# A helical minibinder on the surface of HypA

The starting design is an 85-residue minibinder whose four helices all reach its target, the bacterial hydrogenase maturation factor HypA.

Target sequence: MHEGSIARNIIDYVQKVAEENHINTVKKIVVKLGKLHAVVPDALLFFFDIMKKEEKIVEDAVLHLEEEEIVVRCKKCRNEFSVDDRYFVCPACGSPDTEIIKGGDILIVSVEGE

Starting design: QLNSANMTAAEKKRAMARLIYLLLQMHRDPGNRERYKPQIRKVYVALMNTPSEEAFETHLRNFDAVMRSFEDAEEAEEYLRALLQ

Folding the sequences together gives this model.
């Protein structure tokens, strides 16, 4: 399950950050969720809410998800544009030869606590 | 009655297992969904330290999303039960 593995990775990373920064209780975690991964936010939140109860440092943390739009760059004409799906061509020149420059990552943006 | 403020690690693990068990029972018996919700709510509220009714309904919708993401209900059940090991 993709979302279950992501939730575990978030918890593991946040625990490491909390230990390194002497945070005893994590209150808030912000994750930037690139849309290219096709993660179902509701499923991720379900797994996070269950798994966090196993670890005292994060058991009360709230996970906030910020979705990031997919931005591509045309390799032919260098135009940059946002897309809503996986099938795209450059709106300027019609080329399908593109590269992803945003929306391809899942990133922990902040860990807050006391 | 569960006391969320003072649950031991073992009590939390049993409550989490009970929550997953009840959610799966509800999923297997959709004609009786409303019968299961009070039992699920009680365990959820104890674990989550008195969340709102909206938070509880969101939790149920999130669970439904998990179950829809699996092609096979038995696969989903095995995965969810394994979470707590």

The binder sits on a largely helical surface. Its L23, H59, N62, F63 and V66 gather around the target's F46, while its Y79 and L83 lie against the target's F47. On one side, binder S69 and F70 meet target M1. On the other, binder M16, L47 and M48 converge on target K53, and binder K12 forms a salt bridge with target E59.

Nothing here has been tested at the bench: the structures and all effects on binding are computed. Each round mutates the baseline, the best design so far, which is replaced only when a variant outperforms it.

## Helices 1, 3 and 4 over the hydrophobic patch

Round 1 combines M16A and F63L, and the variant underperforms badly in silico. In the baseline, binder M16 rests against target I50, K53 and E54, and binder F63 against target F46. Both side chains shrink and no reliable pose emerges, so this round cannot separate their effects.

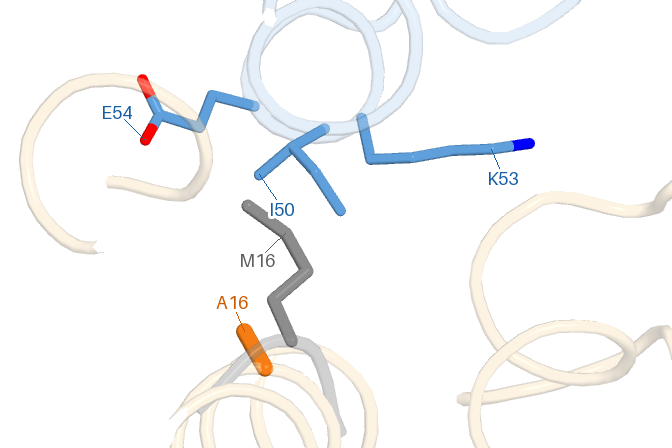
M16A, overlaid on the earlier pose near target I50, K53 and E54, with the old side chain gray, the new one orange and target residues blue. Here and below, any dashes link polar atoms that lie close in one sampled model; the discussion ignores those that don't recur across predictions.

Round 2, F63M with L80I, also falls far below the baseline in silico. Binder F63 gives up its ring beside target F46, and L80, which grazes target F46 and F47, becomes branched closer to the backbone. Either change could disturb the packing, and the complex cannot be placed with confidence.

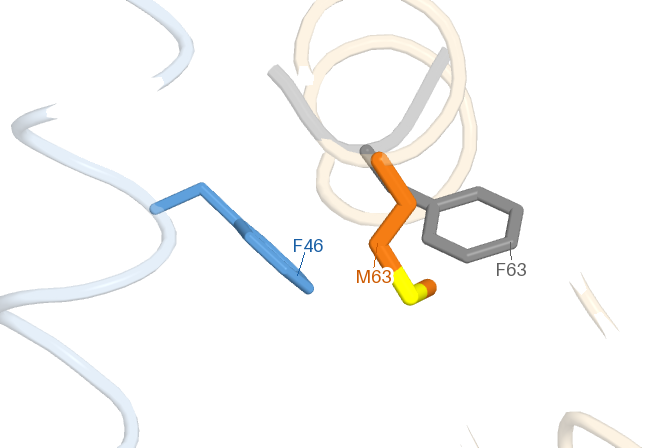
F63M beside target F46.

M16L, in round 3, underperforms in silico. Leucine is hydrophobic like methionine but branched and less flexible, and it may fit less easily against target I50, K53 and E54. The pose is too uncertain to check.

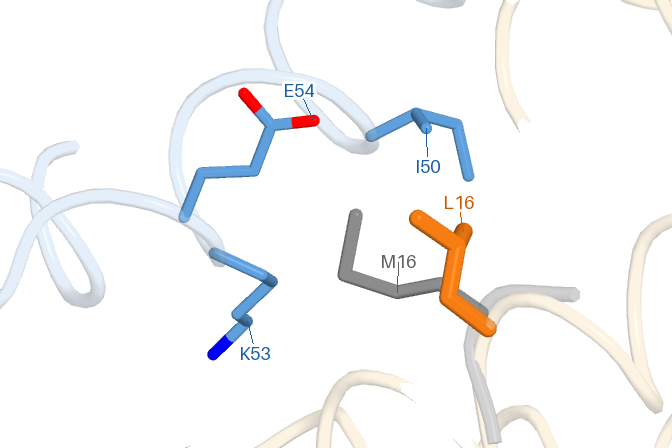
M16L overlaid on the earlier pose, with target I50, K53 and E54.

In round 4, L19F underperforms by a wide margin in silico. Binder L19 only brushes target I50, but a light contact need not mean spare room. The larger ring may crowd the interface or the binder's own helices, and no dependable pose results.

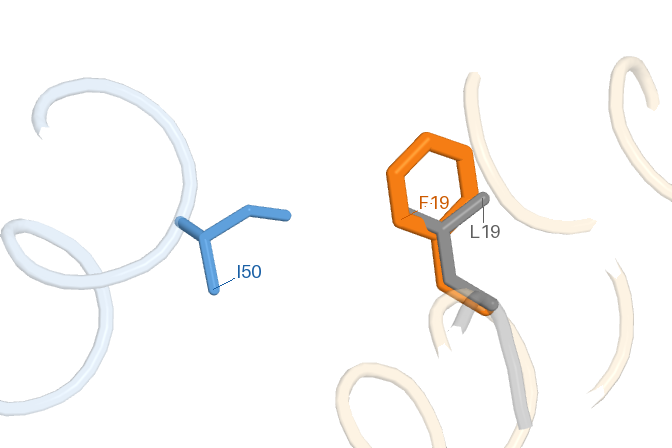
L19F overlaid on the earlier pose near target I50.

Round 5 pairs H59R with F63L and heavily underperforms in silico. Both original binder rings lie against target F46. Their replacements remove that aromatic packing and bring a positive charge to a nonpolar surface, either of which might explain why the binder finds no settled position.

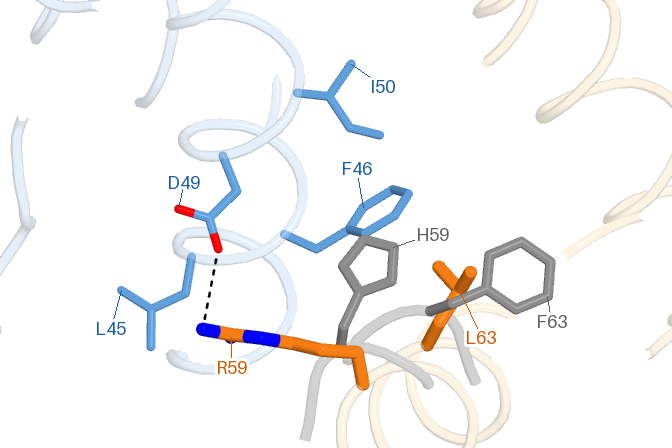
H59R and F63L with target L45, F46, D49 and I50.

## Helix 3 near the target's M1 and D42

S69N underperforms in silico in round 6. The binder's small serine fits against target M1, where a larger polar amide may be harder to accommodate. Without a trustworthy pose, this remains an inference.

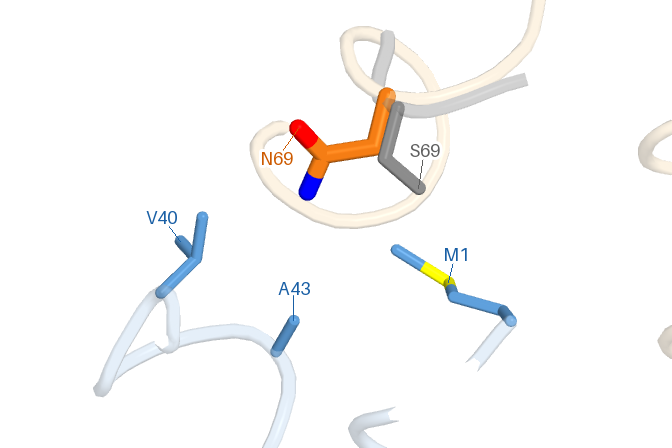
S69N with target M1, V40 and A43.

Round 7 introduces N62Y, which substantially underperforms in silico. Binder N62 nestles against target D42 and F46. Tyrosine could in principle stack with a phenylalanine, but the model finds no convincing arrangement, suggesting that the site is too tight for it.

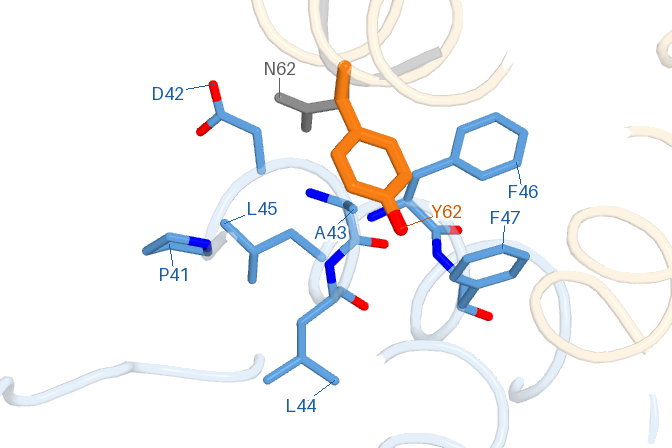
N62Y overlaid on the earlier pose, with target P41 through F47.

## Around the target's I50

In round 8, M16A alone outperforms the baseline by a wide margin in silico and is carried forward. Where methionine lies across target I50, K53 and E54, alanine just grazes I50, and elsewhere binder A65 gains contact with target D42. Trimming the side chain may let the binder settle differently, and alanine also favors helices. The contrast with round 1 points to F63L as the harmful mutation in that pair.

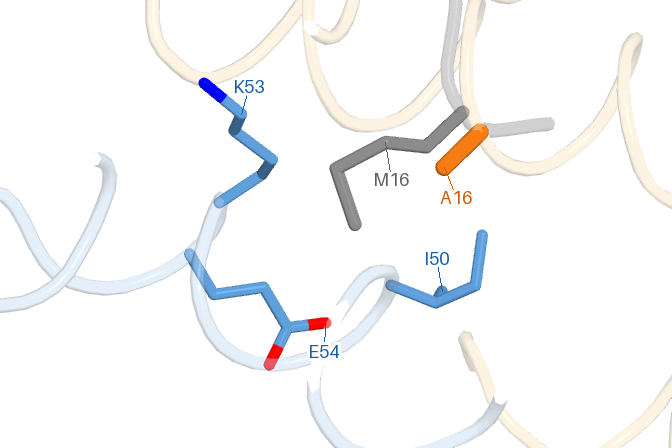
M16A with target I50, K53 and E54.

Round 9 makes H59F, and the variant greatly underperforms the new baseline in silico. Phenylalanine looks like a natural partner for target F46, which the binder's histidine already touches. Yet the pose becomes unreliable, leaving no contacts to explain the loss.

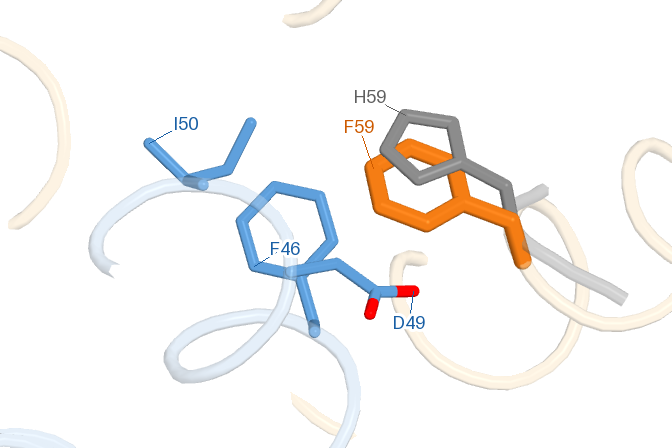
H59F overlaid on the earlier pose, with target F46, D49 and I50.

L84V, in round 10, underperforms in silico. Near the binder's C-terminus, L84 lightly touches target I50 and E54, while the shorter valine reaches only I50. Binder I20 gains contact with target F46 and binder L83 with target I50, but these additions evidently do not compensate.

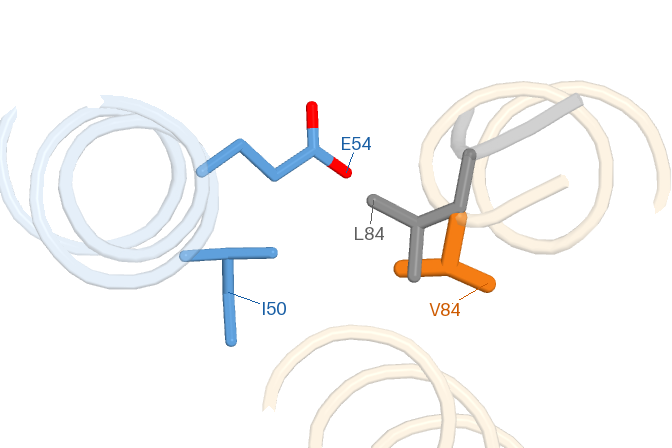
L84V with target I50 and E54.

Round 11 joins A16Y to S69T and underperforms severely in silico. Binder A16 skims target I50, and binder S69 now skims target M1, V40 and A43. Both mutations add bulk at close approaches, so crowding is plausible, but with no credible pose neither can be singled out.

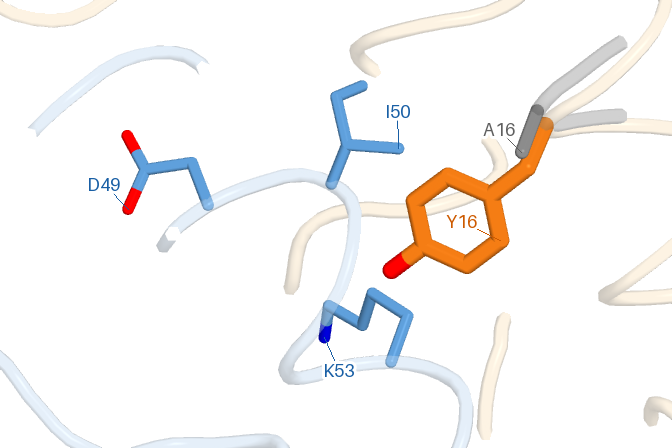
A16Y overlaid on the earlier pose, with target D49, I50 and K53.

With L84Q, round 12 drops far below the baseline in silico. The binder's glutamine keeps no lasting contact with the target, losing leucine's light touch on I50 and E54. Taken with L84V, this suggests that both reach and nonpolar character matter here.

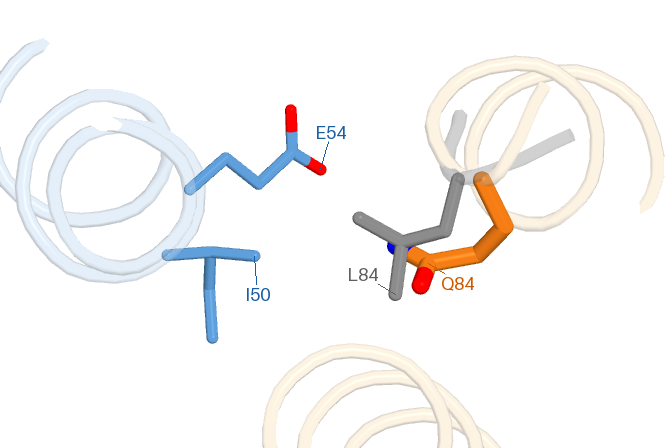
L84Q with target I50 and E54.

Round 13 combines H59F and L84A and strongly underperforms in silico. The mutations alter the binder ring beside target F46 and shorten the leucine near target I50 and E54, and the pose is again uncertain. Since H59F does as poorly alone, little can be learned about L84A.

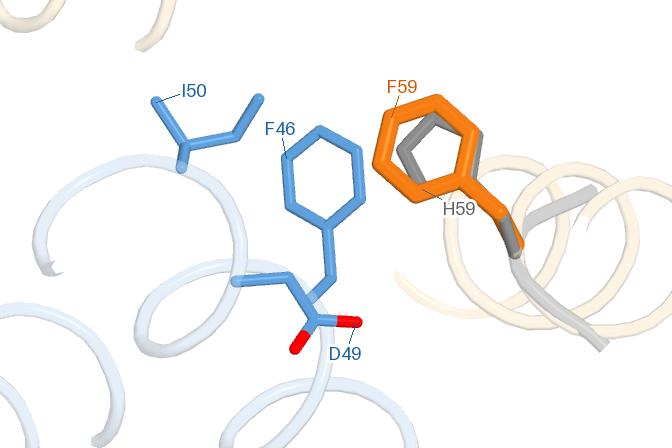
H59F with target F46, D49 and I50.

In round 14, Y21E with H59F outperforms in silico, and both mutations enter the baseline. Binder F59 keeps histidine's contact with target F46 and extends to I50, a good chemical match for a nonpolar ring. Binder position 21 has no persistent target contact as either tyrosine or glutamate. Even so, Y21E is all that separates this variant from round 9. It may act through the binder's fold or charge, but the contacts do not show how.

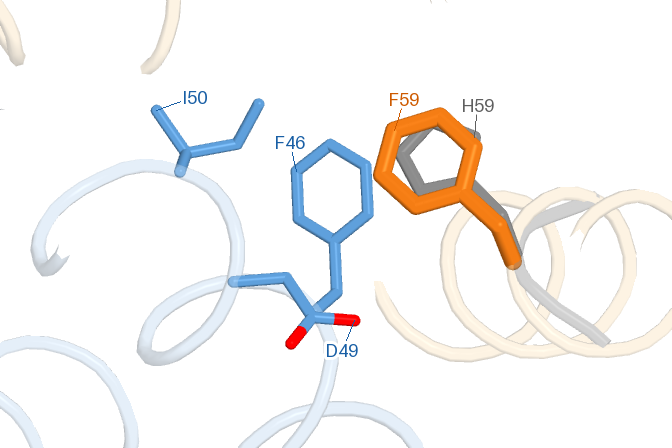
H59F beside target F46, D49 and I50.

## From the target's M1 and D42 across to K53

A65K, in round 15, underperforms by a large margin in silico. Binder A65 sits against target D42, whereas lysine forms a salt bridge with D42 and leans on target V40. An exposed ion pair competes with water and restrains a flexible side chain, so it may be worth less than the alanine's close fit.

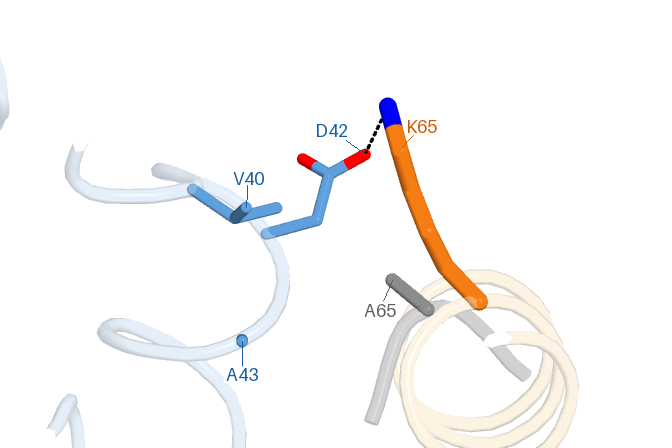
A65K with target V40, D42 and A43.

Round 16 applies F59L and Y79V, and the pair falls well short of the baseline in silico. Binder L59 keeps target F46 but loses I50. Binder V79 only grazes target M1, where tyrosine covers M1 and F47, and binder A65 loses target D42. Thinner hydrophobic coverage is the likely cause, though the blame cannot be divided.

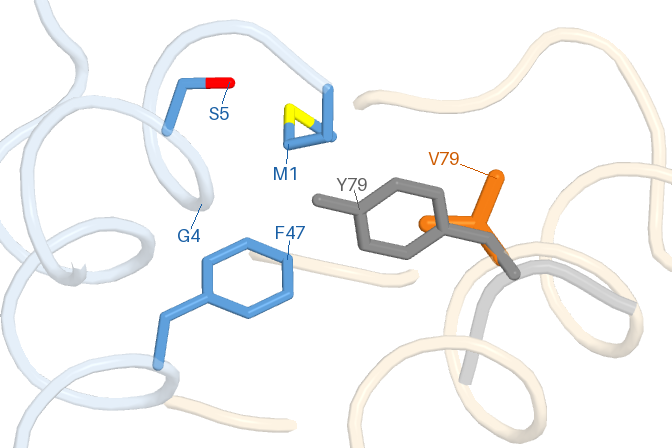
Y79V with target M1, G4, S5 and F47.

In round 17, L47Q sharply underperforms in silico. Binder L47 makes a backbone hydrogen bond to target K53 and also lies against that residue. Glutamine has the same backbone, so the loss of a well-defined pose may reflect poorer nonpolar packing, against the lysine or within the binder.

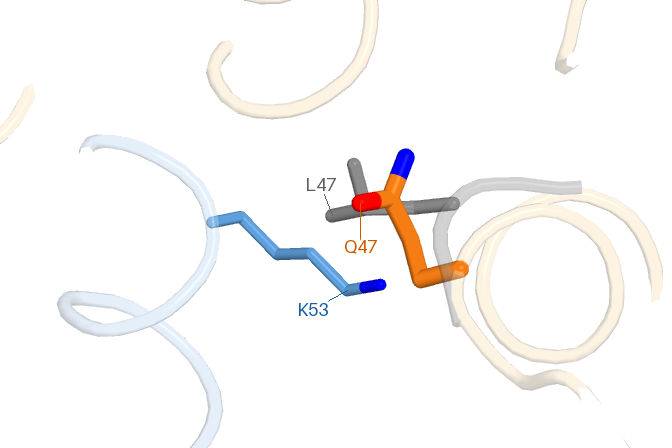
L47Q overlaid on the earlier pose beside target K53.

Round 18, A16L with V66A, performs on a par with the baseline in silico and is not kept. Binder A16 by now has no stable target contact, while leucine reaches target I50 and K53. Binder A66 retains valine's contacts with target A43, F46 and F47 but loses M1. Elsewhere, binder A65 gains target A43 and binder F70 gains target F47, while binder L80 and L83 let go of F47 and binder L47 stops resting against target K53. Gains and losses appear to cancel.

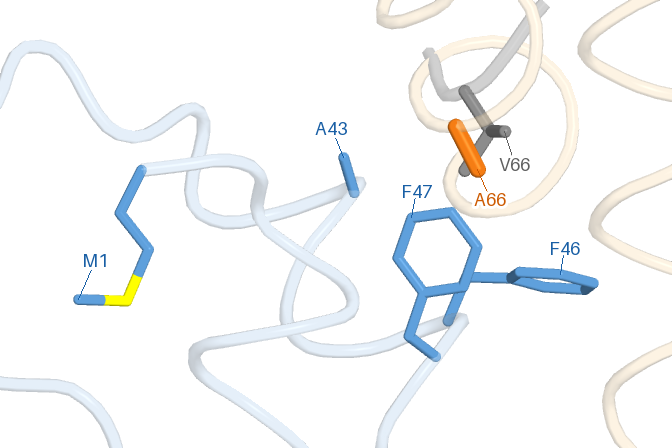
V66A with target M1, A43, F46 and F47.

M48Y, in round 19, matches the baseline in silico and is also set aside. The binder's tyrosine keeps methionine's contacts with target D49 and K53, adds K52 and hydrogen-bonds to the backbone of D49. Binder I20 also reaches target I50. The extra contacts bring no clear benefit, perhaps because this polar rim is already well served by water.

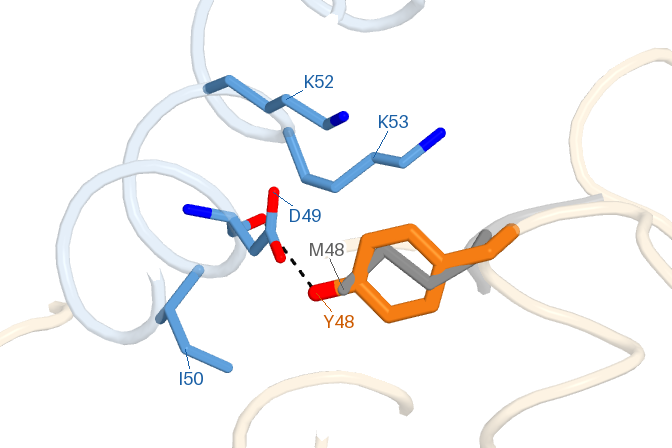
M48Y with target D49, I50, K52 and K53.

## The assembled interface

The best design is that of round 14, carrying M16A, Y21E and H59F. It far outperforms the starting design in silico, and its interface is predicted with confidence.

Final design: QLNSANMTAAEKKRAAARLIELLLQMHRDPGNRERYKPQIRKVYVALMNTPSEEAFETFLRNFDAVMRSFEDAEEAEEYLRALLQ

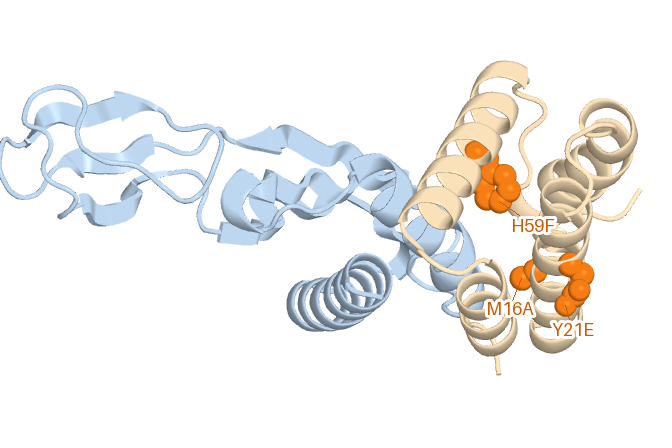
The final complex, with the target pale blue, the binder pale orange and the side chains that differ from the start as orange spheres.

The predictions favor close, mostly hydrophobic coverage of the target's F46, F47 and I50. Binder L23, F59, F63 and V66 surround F46, while Y79, L80 and L83 cover F47, and binder F70 lies on target M1. Phenylalanine is preferred at binder position 63. At 59 it reaches I50, but helps only in the company of E21.

Around this center, the predictions favor compact binder residues: alanine at 16 and 65, asparagine at 62 and serine at 69. Leucine at 16 holds level only when paired with V66A. Binder positions 19, 47 and 84 do best with their original leucines. At the rim, binder K12 pairs with target E59, and position 48 accepts methionine or tyrosine against target D49 and K53.

The changes to avoid are large rings at binder positions 19 and 62, polar replacements at 47 and 84, and lysine at 65. In these models, a new salt bridge or hydrogen bond is not enough to improve a design, and a mutation's value can depend on a residue that makes no steady contact with HypA.